The target is a carboxypeptidase regulatory-like domain-containing protein from Pirellulaceae, and the sequence used here may represent a single domain of it.

Target sequence: MNRIWQSALALSAIACALWCGGCGSSEPPTGQVAGKVTYQGEPVTKGVVTFVNSETGIGASSELDSSGAYRIESVRAGDYQVAIQPPSAPSPEEMAEGAKAEKSPIPAKYHDPQASGLTATVNEGANTADFDVQ

Its site combines a surface of β-strands with neighboring loops and a little helix. The binder is a nanobody (VHH) of 116 residues.

Starting binder sequence: QVQLVESGGGLVRTGGSLRLSCAASGSSIRIKSAKWYRQAPGLQREWIATIYSQGIIIYASSVEGRFTGSRENEETVYLYLNNLEPEDTAVYYCEVEDYDDGLYYWGQGTQVTVSS

Predicted complex (target, then binder):
């Protein structure tokens, strides 16, 4: 009687430990990335930041805000080349409100991930990647 | 006026395939780079892929292994949609960078509807 009872308790404890220790994500590791972009020390307040993994062909993209900051909530962990491109064209609604298409405020080499010279490594969890371009 | 025309959308079943095109028909646009976006009703526009001027093509992780971009020439780019799921239902847009003025231009969009 007692040996069966003790075995049941031991199996329960082992199962709990395995579940706690073995509960991992089946999805690829990801991190969040936040940062700022400056050009010669001044915030770049319009544009698109793109992280490119040239080995996999997978990327992640975010628009810059009015402070020159960007944030990407889920980026696969890995090494990236980075491009900073012009802002998207205004929507028709924005054009009616006076918005105009804009050229990039930074040199064209930064528009292309292979030419920019900008890189970042993304790890699981929080990442900061700031770019001060010249 | 600069005109970009997306085409190739339609209704397909889950698991089906479509080829979208984005063409500078009737204009002097020379496509330097192109981006594909999609927007489902009530959601924000989602970036899908970029075809860079140097020939590399980069995809969002949401479409990894299912979508393939290509460039035919300076007037036309494609997006091949494979293994479509109902979640892929959206209006698909191209936004192209013109070589001559360096500005971006949107197409009108093409509807893709994936039924279960």
């Amino acid at each position: 009687m007692n040996r069966i009872w003790q075995s049941a308790l031991a199996l329960s404890a082992i199962a709990c430990a395995l579940w706690c220790g073995g509960c991992g994500s089946s999805e690829p590791p990801t991190g969040q990335v936040a940062g700022k972009v400056t050009y010669q020390g001044e915030p770049v307040t319009k544009g698109v930041v793109t992280f490119v993994n040239s080995e996999t062909g997978i990327g992640a993209s975010s628009e810059l805000d009015s402070s020159g900051a960007y944030r990407i909530e889920s980026v696969r962990a890995g090494d990236y080349q980075v491009a900073i491109q012009p802002p998207s064209a205004p929507s028709p609604e924005e054009m009616a409100e006076g918005a105009k298409a804009e050229k990039s405020p930074i040199p064209a080499k930064y528009h292309d991930p292979q030419a920019s010279g900008l890189t970042a490594t993304v790890n699981e969890g929080a990442n900061t990647a700031d770019f001060d371009v010249q | 006026q600069v005109q970009l025309v997306e085409s190739g959308g339609g209704l397909v079943r889950t698991g089906g395939s479509l080829r979208l095109s984005c063409a500078a028909s009737g204009s002097s646009i020379r496509i330097k780079s192109a981006k594909w976006y999609r927007q489902a009703p009530g959601l924000q526009r989602e970036w899908i892929a970029t075809i860079y001027s140097q020939g590399i093509i980069i995809y969002a992780s949401s479409v990894e292994g299912r979508f393939t971009g290509s460039r035919e020439n300076e007037e036309t780019v494609y997006l091949y949609l494979n293994n479509l799921e109902p979640e892929d239902t959206a209006v698909y847009y191209c936004e192209v960078e013109d070589y001559d003025d360096g500005l971006y231009y949107w197409g009108q969009g093409t509807q893709v509807t994936v039924s279960s």

Residues are numbered sequentially along each chain, not by an antibody scheme. All structures and changes in binding described here come from computation, and none has been measured.

In the starting model, the binder's CDR2 lies against the target strand around G57 and G59 and reaches the target's D112, P113 and Q114. CDR3 meets the target loops around P86 and K103, while the binder's framework residues W47, E64 and W106 add contacts of their own. Each mutant is compared with the incumbent, the best design up to that point, which at first is the starting design.

The first mutant carries Y52D in CDR2, where the tyrosine rests against the target's P113. Predicted binding after Y52D is far worse than that of the incumbent, and the substitution is discarded. The model no longer settles on a reliable complex, so no new contacts can be described. A plausible inference is that this position needs a broad nonpolar surface: aspartate removes the ring and brings a charge that is costly to bury.

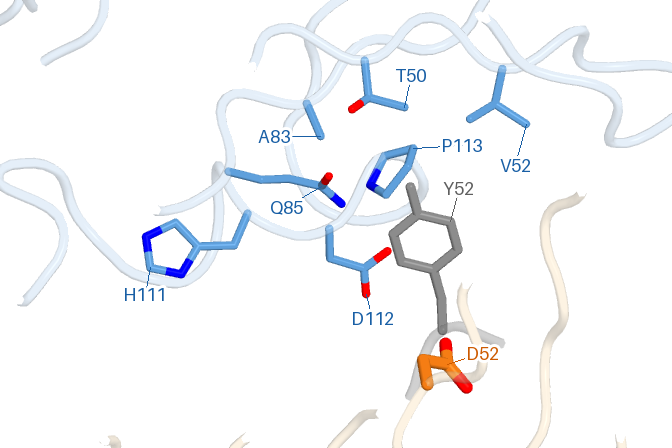
Y52D is shown near target residues T50, V52, A83, Q85 and P113, with the old side chain in gray, the new one in orange and the target's residues in blue. These views use one predicted model apiece and draw its polar contacts as dashes; the description keeps to bonds found in a majority of the models.

K35R alters a CDR1 lysine that only grazes the target's V48 and Q85. In this mutant, the modelled association is about as strong as in the incumbent, so lysine stays. Arginine brushes the same residues along with P86 and S88, and the binder's W106 gains a contact with the target's S88. Both side chains are long and positively charged, and the extra touches are probably too light to matter.

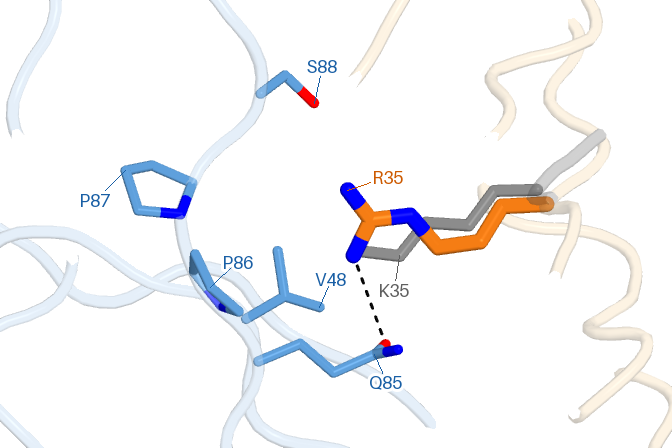
K35R is shown with target residues V48, Q85, P86 and S88.

Y59N changes a CDR2 residue whose backbone is hydrogen-bonded to the backbone of the target's G57 and G59. With this substitution, the binder is predicted to engage the target much as before, and the incumbent stands. Asparagine keeps the same bonds. Elsewhere, the binder's S53, E95 and E97 gain hydrogen bonds and its W47 loses contact with the target's S61, to no net effect. An interaction made through the main chain can survive a very different side chain, which probably explains the tolerance.

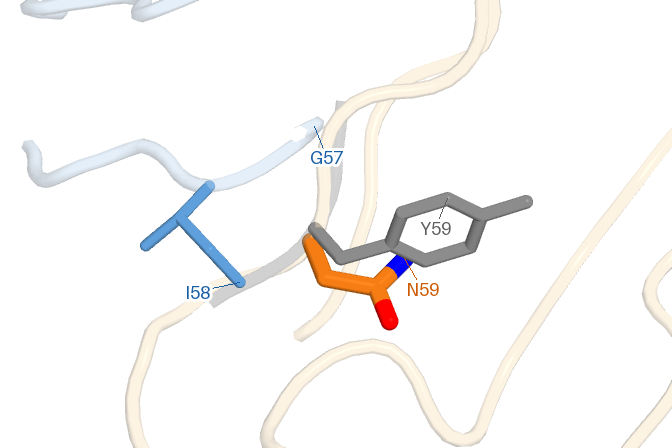
Y59N is shown beside target residues G57 and I58.

Y104R replaces a CDR3 tyrosine that leans on the target's P86. Computed recognition of the target is roughly equal to that of the incumbent, and the substitution is not kept. Arginine lies against P86 as well. Its methylene chain and flat guanidinium group can apparently stand in for the ring.

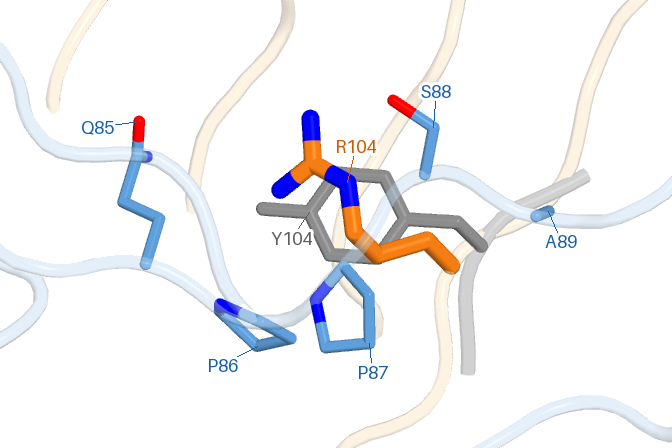
Y104R is shown with the target segment from Q85 to A89.

Q54Y acts on a CDR2 glutamine that forms a hydrogen bond with the target's D112. For predicted binding, the substitution is harmful, so glutamine remains. Tyrosine touches D112 without making the hydrogen bond, and the binder's W47 loses its contact with the target's S61. A flexible side chain with a polar tip seems to suit this acidic neighbor better than a rigid ring does.

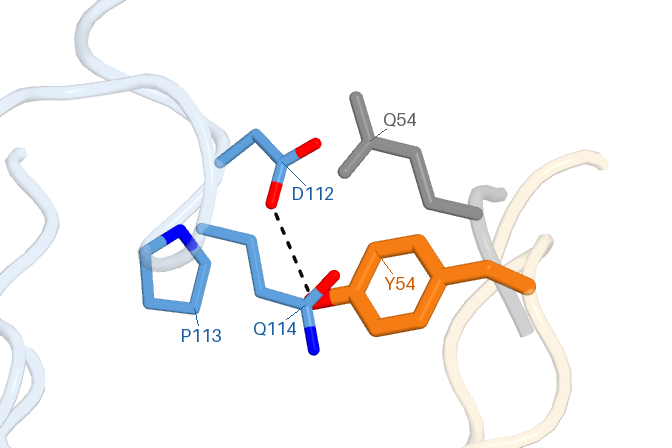
Q54Y is shown with target residues D112, P113 and Q114.

G102Y puts a side chain on a CDR3 glycine that has no lasting contact with the target. With G102Y, the binder is expected to bind more avidly, and this mutant becomes the incumbent. The tyrosine settles against the target's helical residues A108 and H111. In addition, the binder's S53 and E97 form hydrogen bonds with the target's D112 and H111, respectively, and its Y104 meets the target's Q85. Those two hydrogen bonds also appear with Y59N, which brings no gain, so the likelier source of the improvement is the ring covering previously unused surface.

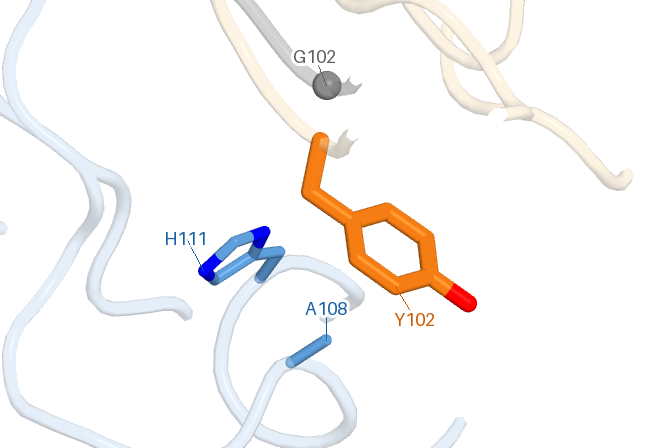
G102Y is shown with target residues A108 and H111.

I58A shortens a CDR2 isoleucine that, in the incumbent, presses against the target's V52, G57 and G59. Predicted binding after I58A is far better than that of the incumbent, and the new incumbent is G102Y+I58A. Alanine retains only the contact with V52, but the binder's S53 gains a backbone hydrogen bond to the target's D112, and its I56 reaches the target's P113. The branched isoleucine may have been holding CDR2 slightly away from the strand. On that reading, a residue can make fewer contacts itself and still help by letting its neighbors fit.

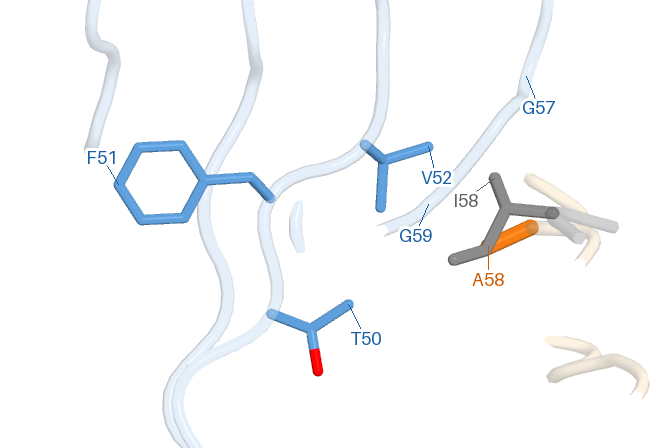
I58A is shown with target residues T50, V52, G57 and G59.

Q54K returns to the glutamine, which now touches the target's D112 and Q114 and makes a backbone hydrogen bond with D112. In this mutant, the computed interaction is about as strong as in the incumbent, which is retained. Lysine preserves all these contacts and extends to the target's A115. Although a positive charge near aspartate looks attractive, no salt bridge appears. Lysine probably serves, like glutamine and unlike tyrosine, as a flexible polar residue that leaves the hydrogen bonding intact.

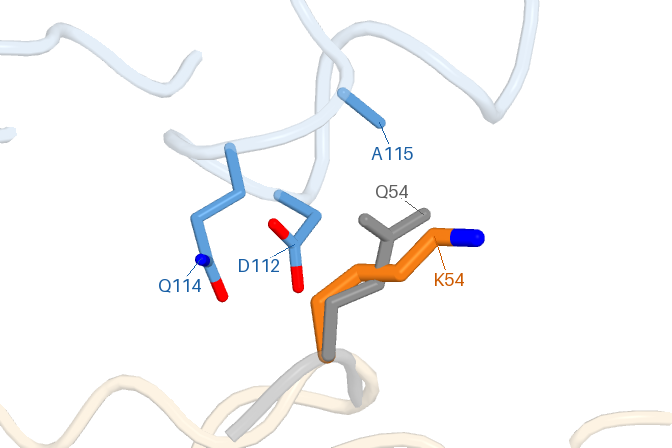
Q54K is shown with target residues D112, Q114 and A115.

K35T replaces the CDR1 lysine, whose only contact at this stage is a faint one with the target's Q85. The binder is now predicted to bind less readily, and lysine is kept. Threonine makes no persistent contact with the target. The binder's S53 also loses its backbone hydrogen bond to the target's D112, and its Y102 parts from the target's H111. So faint an original contact hardly explains the loss. Since arginine is tolerated, a long basic side chain here may help support the surrounding loops.

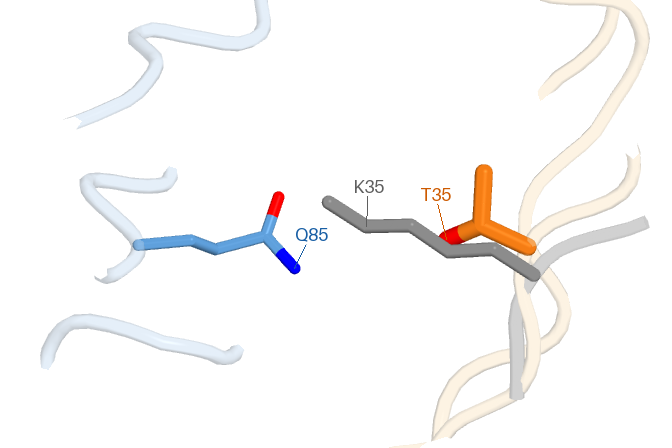
K35T is shown with target residue Q85.

Y52F removes the hydroxyl from the CDR2 tyrosine, which now lies against the target's V52, D112 and P113. Modelled recognition improves over the incumbent, and G102Y+I58A+Y52F takes its place. Phenylalanine keeps D112 and P113, gives up V52 and gains T50, A83 and Q85. The binder's W47 adds contacts with the target's A60 and S61, and its I56 with the target's V52, while its E97 and Y104 lose contacts with the target's H111 and A89. Without a hydroxyl to accommodate, the ring can probably sit more snugly against the strands. Together with Y52D, this points to a preference for a nonpolar ring.

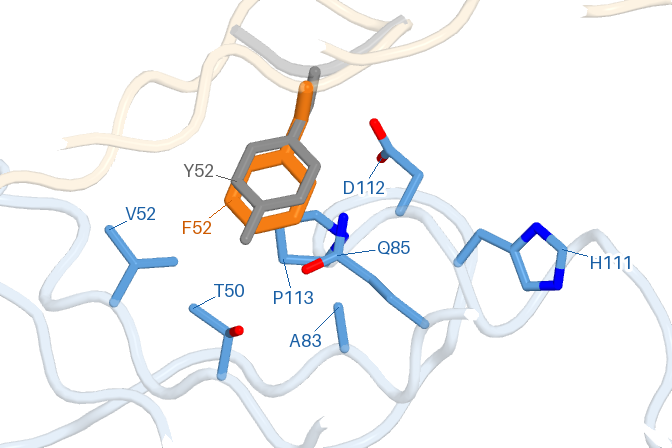
Y52F is shown with target residues T50, V52, A83, Q85, D112 and P113.

Y104F makes the same chemical change in CDR3, where the tyrosine now forms a hydrogen bond with the target's Q85 and rests on P86. For predicted binding, the substitution is of little consequence, and it is not adopted. Phenylalanine touches both residues but lacks the hydrogen bond. The binder's S33 now bonds to Q85, perhaps compensating, and its E97 regains contact with the target's H111. Tyrosine, arginine and phenylalanine all cover P86, which may be the main requirement here.

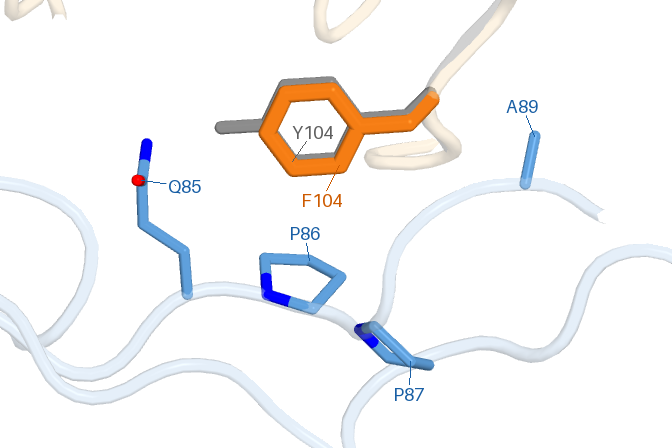
Y104F is shown with target residues Q85, P86, P87 and A89.

I56W enlarges a CDR2 isoleucine that sits among the target's V52, P113 and Q114. With I56W, the binder is expected to bind about as avidly as before, so isoleucine stays. Tryptophan keeps P113 and Q114, reaches the target's S54 and Q81, and adds a backbone hydrogen bond with Q114. It leaves the target's V52, which the binder's F52 picks up. There is evidently room for the larger group, but the added partners are polar, and covering them may bring little net benefit.

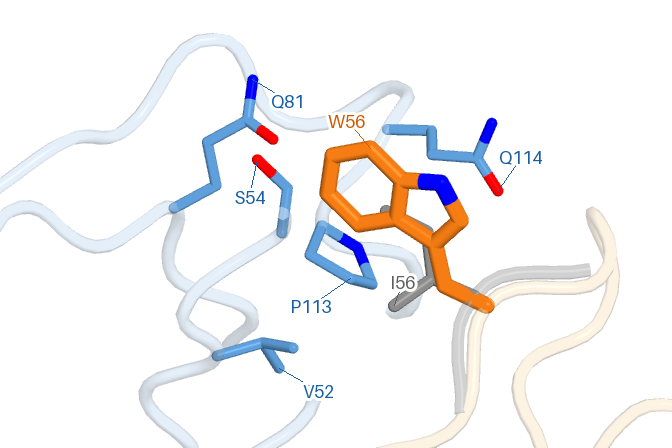
I56W is shown with target residues V52, S54, Q81, P113 and Q114.

A58Y replaces the CDR2 alanine, which touches only the target's V52. Predicted binding after A58Y is far worse than that of the incumbent, and alanine is retained. Tyrosine spreads over the target's V52, N53, S54 and G57, but the binder's F52 loses the target's T50 and A83, and its W47 loses the target's S61. The ring probably acts as a wedge, making its own contacts at its neighbors' expense. Both isoleucine and tyrosine thus appear too bulky for this position.

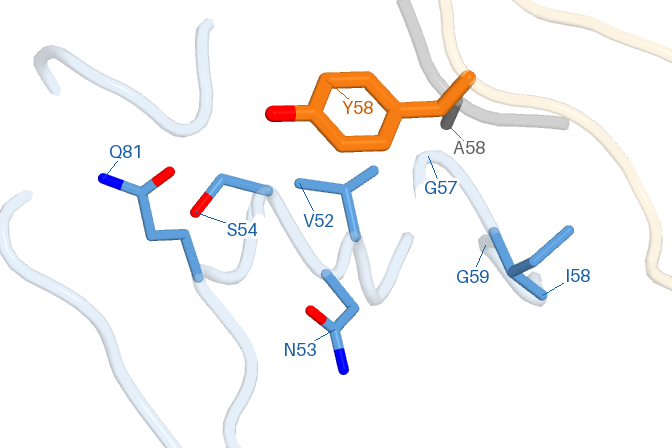
A58Y is shown with target residues V52, N53, S54, G57 and G59.

Y102F removes the hydroxyl from the CDR3 tyrosine that covers the target's A108 and H111. In this mutant, the modelled association is about as strong as in the incumbent, so tyrosine stays. Phenylalanine covers the same residues. This suggests that the advantage over glycine comes from the ring, with little contribution from the hydroxyl.

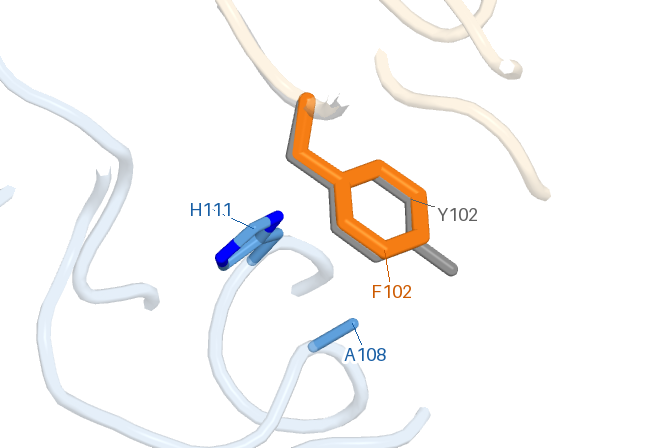
Y102F is shown with target residues A108 and H111.

K32R changes a CDR1 lysine that lightly brushes the target's A108 and H111. The binder is predicted to bind about as readily as before, and the incumbent is unchanged. Arginine forms hydrogen bonds with H111 and with the backbone of A108. These may do little more than replace bonds to water, as often happens with polar contacts at the edge of an interface.

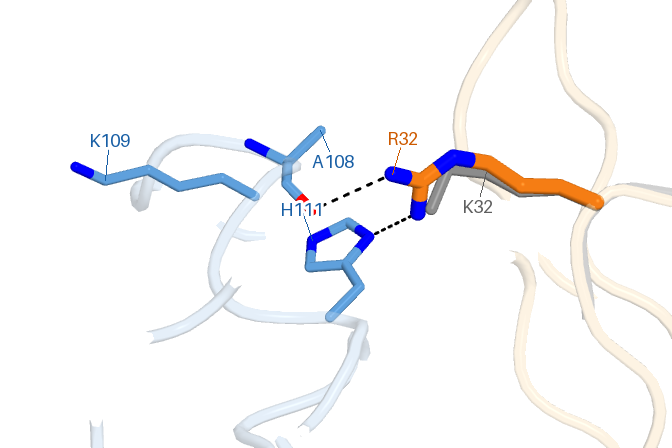
K32R is shown with target residues A108, K109 and H111.

The best design overall is therefore Y52F+I58A+G102Y. Its predicted binding is far better than that of the starting design, and its interface is modelled with confidence.

Final binder sequence: QVQLVESGGGLVRTGGSLRLSCAASGSSIRIKSAKWYRQAPGLQREWIATIFSQGIIAYASSVEGRFTGSRENEETVYLYLNNLEPEDTAVYYCEVEDYDDYLYYWGQGTQVTVSS

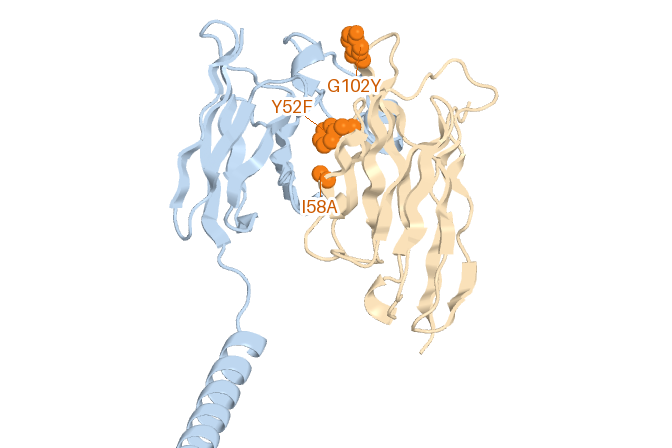
The whole final complex is shown with the target in pale blue, the binder in pale orange and the side chains that differ from the start as orange spheres.

For this target, the predictions favor a closely seated CDR2 supported by an aromatic contact from CDR3. Binder position 58 does best with a small residue, alanine, against the target's V52. Position 52 favors a nonpolar ring, phenylalanine, among the target's T50, A83, Q85, D112 and P113. Position 102 favors tyrosine or phenylalanine over the target's A108 and H111. Position 54 suits a flexible polar residue such as glutamine or lysine, and position 35 a long basic one.

The modelled interface also rests on backbone pairing between binder position 59 and the target's G57 and G59, and on hydrogen bonds from the binder's S53 to the target's D112. The binder's W47, E95, L103 and W106 hold their contacts, as does the salt bridge from its E64 to the target's R76, although none of these residues is varied here. Binder positions 32, 56, 59 and 104 accept the alternatives tried without a predicted gain. The predictions argue most strongly against bulk at binder position 58 and aspartate at 52, and also against tyrosine at 54 and threonine at 35.